The target is glutathione S-transferase from Pseudomonadota.

Target sequence: MQLIYSATSPYARKVRMLVIEKGLTDRVEVVIANPLLDPPELLAANPLAKVPALIVEPGFTLFDSPLLCAYLDSLCGPRLIPEAGPERWQVLRREALADGITDAAVSSVMEGRRIESQRSPEWLMRWRSAILRGVVELEKEADPLGARFDLGAIAAAAALAYLDFRLPQIDWRAQAPGLSAWLEAVRGRESFAVTVPPAA

Starting binder sequence: MSERDERAVREMEDLIRRGEVNVVNSVIEHHGLTGSELARVARETDSPLVQAHKAEIYSILDDYMLVYGDEPR

A model of the two together, with the target as the first chain:
């Protein structure tokens, strides 16, 4: 299988971290899309022209990071998404919360890539507020995050690492000492270490 | 490289000289490129200034493509 990947994408990082945590690295080849893929190759993998995408086999592709994580998790045990019960929905809710933090962060970064006269200070403040509210909510879940490195934990790690990578001016640790300590422990994991985006 | 590509190089150089490389994705829109096409131009140019900033340009173009994909404009 081939994972169409971008080195700076937090959504792609979440999927690759899951691949490593599942021990699937021998079954999933990473293909760097940006800047190396031609548009037709990316469009063949995902009609929305976005990463991450998974080519499972010729004629069968999957895209959007939650679907990729669910599919890849289903391939072998132990499961990082519970198969049933309230724990399943708690893990998926935590993934959705972490992905929502990532979405606000990505929107903030892209606003900063606009020329200054086109930037919205109001939307930058709204996204910052959403990020910090999301982090405070994750902080309340620090004990479950520490107990098991499941999909919710992977998504949280990818989101917080993205804040450090692209928005270091957002001091999220001031409101989340438990997450701060937890993320320092996560840095020792192979899945986190080998997926660090290139410095730029 | 095409004439379009050479104009893209000159605009990237201008942005770098002004300390405005953080908005290099504007070159995509100005010249009807894709993100991957501009990344290829940055990789292949003889411009010493663009080559010295290539890693930063790639990183910014990855951000662009994360949101907008790699579609022709």
């Amino acid at each position: 299988m081939q994972l169409i990947y971008s080195a700076t994408s937090p959504y792609a990082r979440k999927v690759r971290m899951l691949v490593i945590e599942k021990g699937l690295t021998d079954r999933v080849e990473v293909v760097i899309a940006n800047p190396l893929l031609d548009p037709p190759e990316l469009l063949a993998a995902n009609p929305l022209a976005k990463v991450p995408a998974l080519i499972v086999e010729p004629g069968f592709t999957l895209f959007d990071s939650p679907l990729l994580c669910a599919y890849l998790d289903s391939l072998c045990g132990p499961r990082l998404i519970p198969e049933a019960g309230p724990e399943r929905w708690q893990v998926l809710r935590r993934e959705a919360l972490a992905d929502g933090i990532t979405d606000a962060a990505v929107s903030s970064v892209m606003e900063g890539r606009r020329i200054e006269s086109q930037r919205s200070p109001e939307w930058l403040m709204r996204w910052r507020s959403a990020i910090l509210r999301g982090v405070v909510e994750l902080e309340k879940e620090a004990d479950p995050l520490g107990a098991r490195f499941d999909l919710g934990a992977i998504a949280a790690a990818a989101a917080l690492a993205y804040l450090d990578f692209r928005l270091p001016q957002i001091d999220w640790r001031a409101q989340a000492p438990g997450l701060s300590a937890w993320l320092e422990a996560v840095r020792g994991r192979e899945s986190f270490a080998v997926t660090v985006p290139p410095a730029a | 490289m095409s004439e379009r590509d050479e104009r893209a190089v000159r605009e990237m150089e201008d942005l770098i000289r002004r300390g405005e490389v953080n908005v290099v994705n504007s070159v995509i829109e100005h010249h009807g490129l894709t993100g991957s096409e501009l990344a290829r131009v940055a990789r292949e140019t003889d411009s010493p200034l663009v080559q010295a900033h290539k890693a930063e340009i790639y990183s910014i173009l990855d951000d662009y493509m994360l949101v907008y994909g790699d579609e022709p404009r």

Every structure and binding outcome described here is a prediction from modelled complexes, and none has been measured.

The first variant, Tyr58→Phe/Ser59→Asp in the binder's fourth helix, is more likely to bind than the starting design, by the model. Ser59 hydrogen-bonds to the target's Arg166, whereas Asp59 forms a salt bridge with it and rests against target Ala200. Position 58 trades its packing on target Pro35 for a faint contact with Leu36. Pairing a carboxylate with the arginine is a plausible source of the gain, although neither replacement is tested alone. Both carry forward into the baseline, the best design so far.

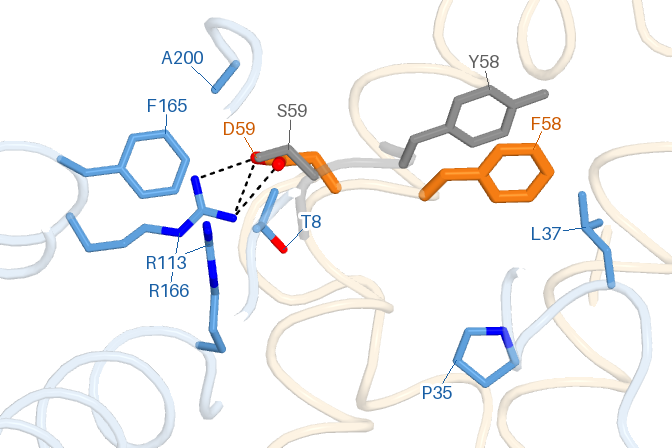
Ser59→Asp and Tyr58→Phe, with old side chains in gray, new ones in orange, and target residues including Pro35, Arg166 and Ala200 in blue. These views use one predicted model apiece and draw its polar contacts as dashes; some don't hold up in repeat predictions, and the text doesn't count them.

Asn25→Glu/Asp63→Phe is expected to hurt badly, and the baseline stays as it is. Beforehand, Asn25 in helix 2 lies against the target's Met110, while Asp63 in helix 4 touches target Val109 and forms salt bridges with Arg113 and Arg166. Afterward, the model cannot place the binder reliably. Putting an uncharged ring between the arginines is a likely cause, but the new charge near Met110 may contribute.

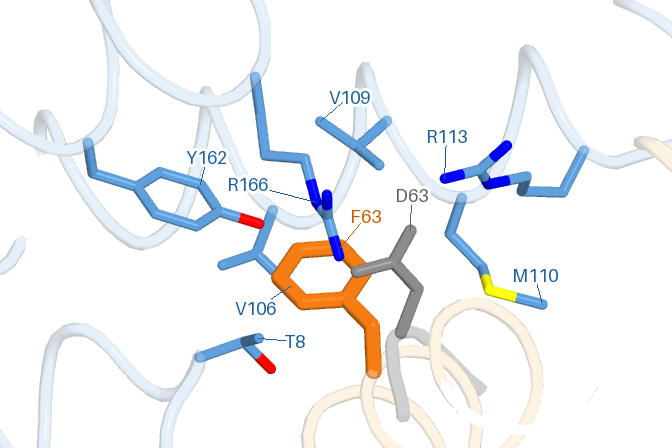
Asp63→Phe, with the variant laid onto the earlier design's pose, near target Val109, Arg113 and Arg166.

Gly35→Ile, in helix 3, makes binding far less likely by the model and is dropped. The glycine only grazes the target's Leu36, and the isoleucine variant has no dependable bound arrangement. So light a contact does not explain the loss. A branched side chain may not fit here, or the binder's backbone may need a shape that glycine allows.

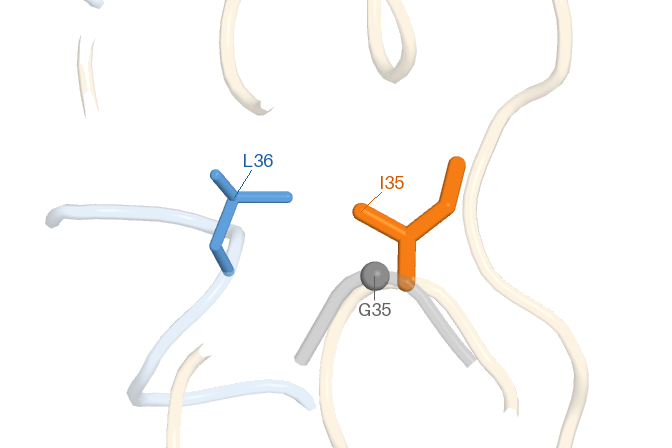
Gly35→Ile beside the target's Leu36.

Leu66→Phe, in helix 4, is expected to help and becomes part of the baseline. Leucine sits against the target's Ser9, Pro10 and Val106; phenylalanine keeps those partners and also reaches Thr8 and Tyr11. The broad, flat ring appears to fill this pocket more completely. Nearby, the binder's Asp62 and Asp63 gain hydrogen bonds to target Thr8, though some packing on target Leu36, Val109 and Ile115 is lost.

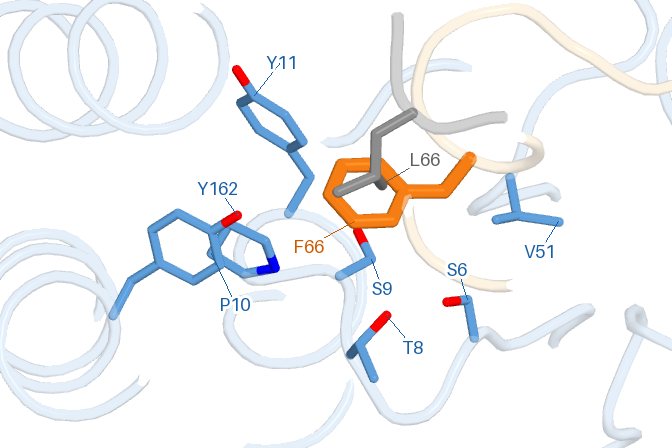
Leu66→Phe among target residues including Thr8, Ser9, Pro10 and Tyr11.

With Tyr64→His, also in helix 4, the model finds binding less likely, so tyrosine stays. Tyr64 leans on the target's Met110, which histidine scarcely reaches. Methionine's flexible, sulfur-containing side chain packs well against aromatic rings, and the smaller, more polar histidine is probably a poorer partner. New contacts elsewhere with target Pro35 and Leu36 do not make up the difference.

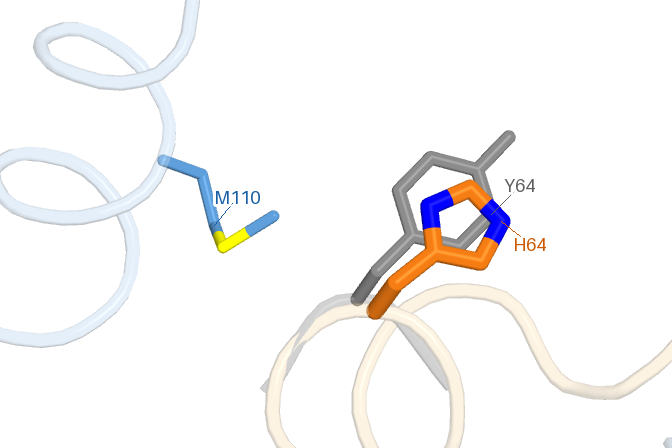
Tyr64→His next to the target's Met110.

A large drop in the predicted likelihood of binding follows Val67→Glu, which is not kept. Val67, near the end of helix 4, nestles against the target's Val106 and Met110. With glutamate there, no trustworthy complex emerges. The likely reason is the cost of pulling a charged group out of water and onto a nonpolar patch.

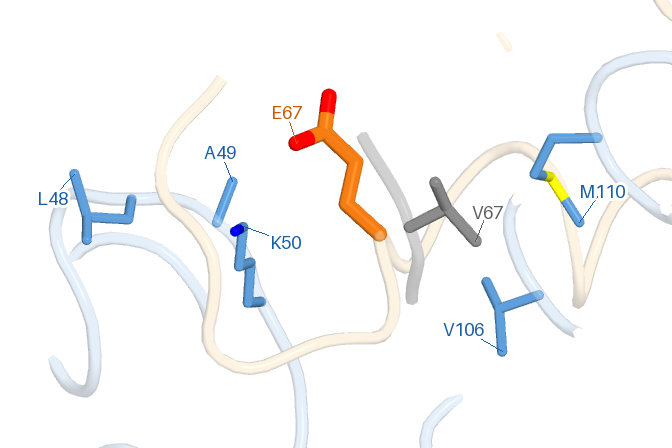
Val67→Glu with target Lys50, Val106 and Met110 nearby.

Arg43→Tyr/Asp62→Gln is expected to make little difference, and the baseline is unchanged. In helix 3, Arg43 only brushes the target's Pro35, while Tyr43 settles against Leu36. In helix 4, Asp62 hydrogen-bonds to target Ser6 and Thr8; glutamine gives up those bonds but lies against Thr8 and Pro35. Either a gain offsets a loss, or neither change matters much.

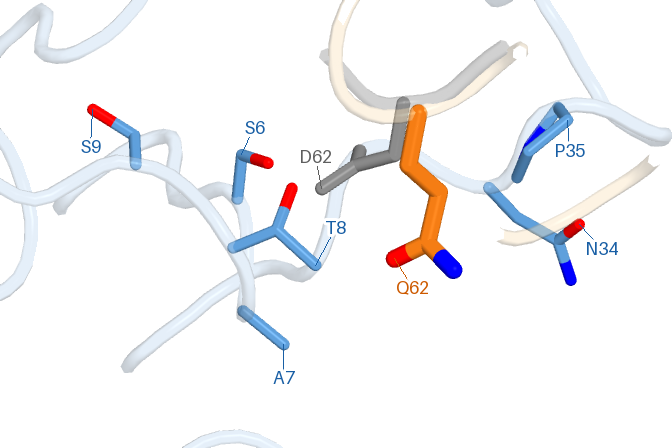
Asp62→Gln near the target's Ser6, Thr8 and Pro35.

The variant Asp59→Ile/Asp70→Phe is much less likely to bind, by the model, and is set aside. Ile59 touches the target's Thr8 and Pro198 but cannot keep the salt bridge to Arg166. In the loop after helix 4, Asp70 has a backbone-to-backbone hydrogen bond with target Ala49, whereas Phe70 lies against target Asn34, Pro35, Pro39 and Leu42. The added nonpolar contact seems a poor exchange for these polar interactions, though the two replacements' shares cannot be separated.

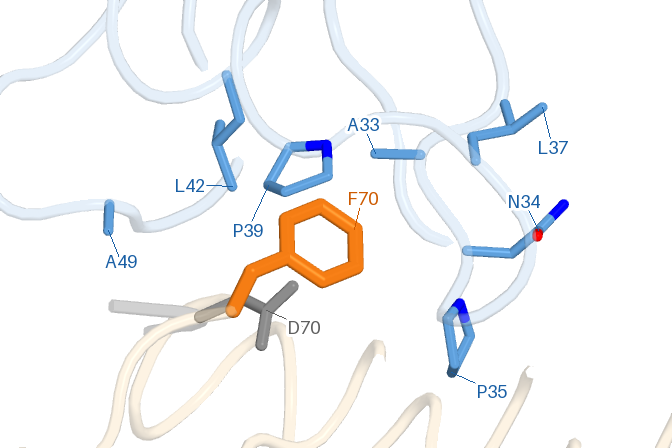
Asp70→Phe with target residues including Asn34, Pro35, Pro39, Leu42 and Ala49.

On its own, Arg43→Tyr leaves predicted binding about level and is not adopted at this step. Tyrosine again replaces a marginal contact with the target's Pro35 by packing against Leu36. The binder's Val23 and Phe58 gain contacts too, while its Asp62 loses the hydrogen bonds to target Ser6 and Thr8, so the effects may cancel. The similar result with and without Gln62 suggests that position 62 does not strictly need aspartate.

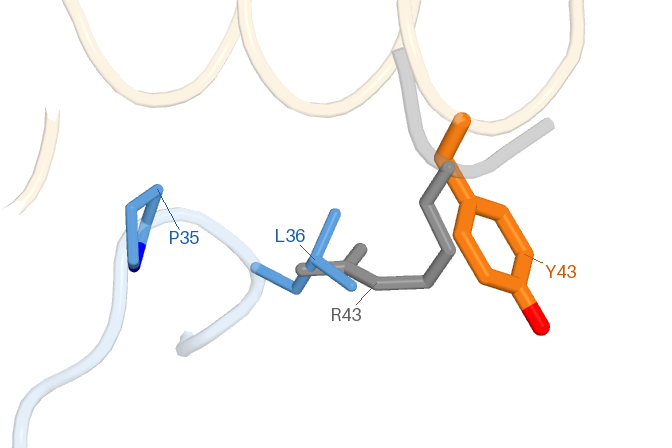
Arg43→Tyr beside the target's Pro35 and Leu36.

Asn25→Leu/Arg43→Tyr is expected to help, and both replacements enter the baseline. Tyr43 meets the target's Leu36 as before. Because it makes no clear difference alone, the gain points to Leu25, by itself or together with the tyrosine. The contacts do not explain why: asparagine and leucine alike only skim target Met110 and Arg113. Leucine favors helices more than asparagine does, so it may steady the binder's helix 2.

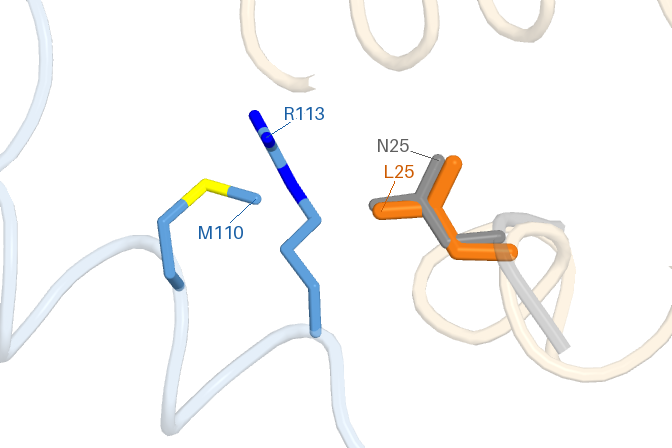
Asn25→Leu near the target's Met110 and Arg113.

The model expects His30→Trp, in helix 2, to hurt, and histidine is retained. Tryptophan turns a glancing contact with the target's Ile115 into fuller packing, which leaves the result unexplained by the contacts. The bulky indole may carry a cost within the binder itself.

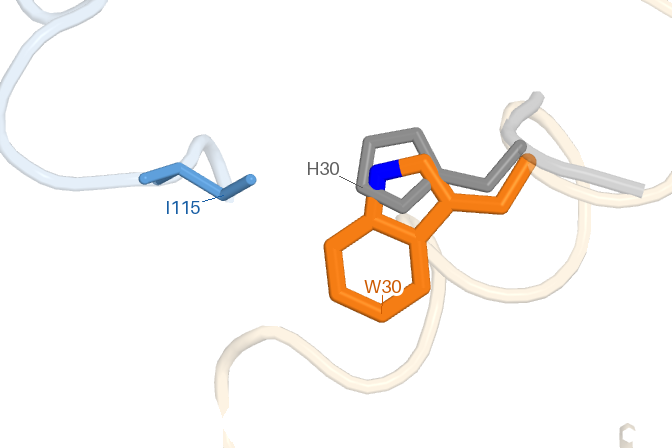
His30→Trp next to the target's Ile115.

Tyr43→Arg/Phe66→Val sharply lowers the modelled chance of binding and is discarded. Position 43 shifts from the target's Leu36 to Leu37. Val66 still meets target Ser9, Tyr11 and Val106 but loses Thr8 and Pro10, and a new hydrogen bond from the binder's Val67 backbone to target Lys50 does not compensate. Valine probably underfills the pocket, although restoring Arg43 may also cost something now that Leu25 is present.

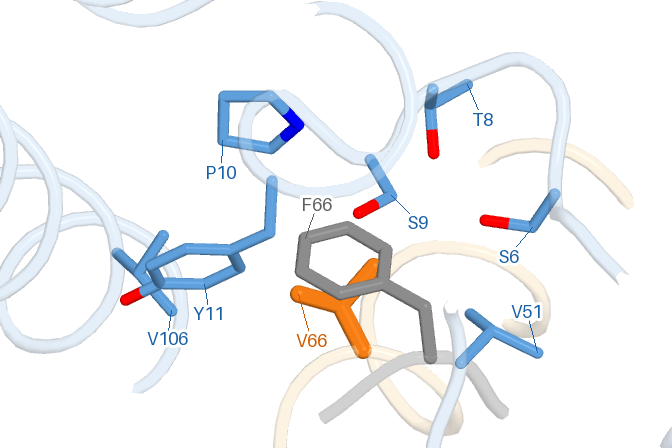
Phe66→Val among the target's Thr8, Ser9, Pro10, Tyr11 and Val106.

Gly69→Trp, in the loop just beyond helix 4, is expected to hurt greatly, so glycine remains. The glycine makes only passing contact with the target's Ala49, and tryptophan, despite its size, hardly engages target Tyr11 and Lys50. Meanwhile the binder's Phe66 picks up target Val51, and its Val67 comes off target Met110. This suggests that the large ring, or the loss of glycine's flexibility, disturbs how the end of the helix sits.

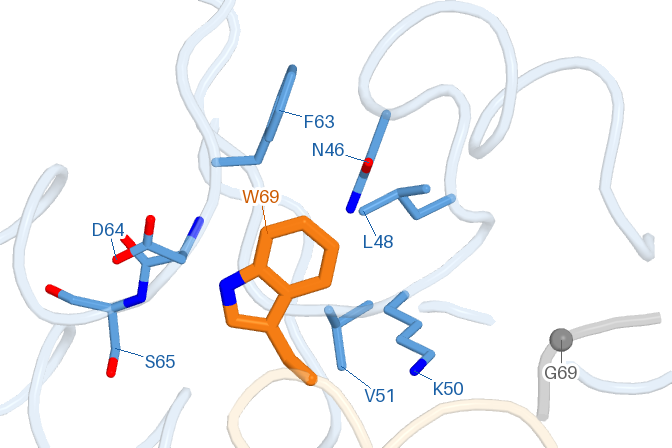
Gly69→Trp, with the old binder laid onto the new pose, near target Leu48, Lys50 and Val51.

By the model, Phe66→Asn/Tyr68→His is far less likely to bind, and neither replacement is kept. Asn66 hydrogen-bonds to the target's Ser6 and Thr8 and still touches Ser9, but the ring's contacts with Pro10, Tyr11 and Val106 are gone. At the end of helix 4, Tyr68 rests on target Met110, whereas His68 merely brushes Ala49. The new hydrogen bonds apparently cannot repay the lost nonpolar packing, and either site could account for much of the decline.

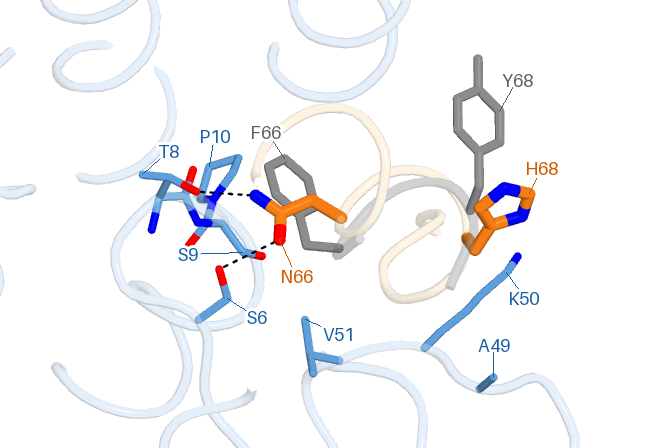
Phe66→Asn and Tyr68→His with target residues including Ser6, Thr8, Ser9 and Ala49.

Leu61→Phe/Phe66→Ile, both in helix 4, is expected to do substantial harm, and the baseline stands. Phe61 presses on the target's Pro35, which leucine only just reaches. Ile66 keeps target Ser9 and Tyr11 but loses Thr8, Pro10 and Val106, and the binder's Tyr68 leaves target Met110. A poorly filled pocket again fits the result, though a penalty from Phe61 cannot be excluded.

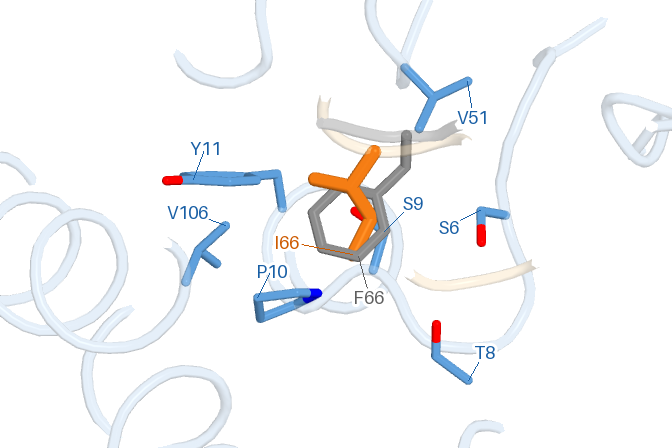
Phe66→Ile among the target's Thr8, Ser9, Pro10, Tyr11 and Val106.

The best design overall carries Asn25→Leu/Arg43→Tyr/Tyr58→Phe/Ser59→Asp/Leu66→Phe. By the model, it is far more likely to bind than the starting design, and its interface is predicted with confidence.

Final binder sequence: MSERDERAVREMEDLIRRGEVNVVLSVIEHHGLTGSELARVAYETDSPLVQAHKAEIFDILDDYMFVYGDEPR

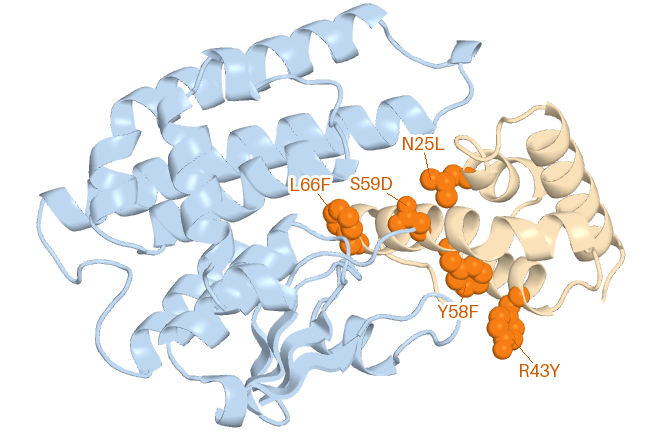
The whole final complex, with the target in pale blue, the binder in pale orange, and side chains that differ from the start as orange spheres.

The predictions favor a binder whose fourth helix offers both acidic and nonpolar side chains. The binder's Asp59 pairs with target Arg166, and its Asp63 with target Arg113 and Arg166. Position 66 does best with phenylalanine, which spans the target's Thr8 to Tyr11 and Val106. It beats leucine directly, and variants with valine, isoleucine or asparagine there all fare much worse, though each carries a second replacement. Around target Met110, the preference is for nonpolar or large aromatic side chains, as in the binder's Tyr64 and Val67 and, less certainly, Tyr68. Outside that helix, Leu25 with Tyr43 is favored, although Tyr43 alone is neutral.

The predictions argue against swapping Asp59 or Asp63 for hydrophobic residues, a lesson drawn from paired replacements. They also argue against an acid at position 67, a smaller residue at 66, and bulky side chains in place of Gly35 or Gly69. Extra contact is not enough by itself: Trp30 packs more fully against the target and is still expected to hurt.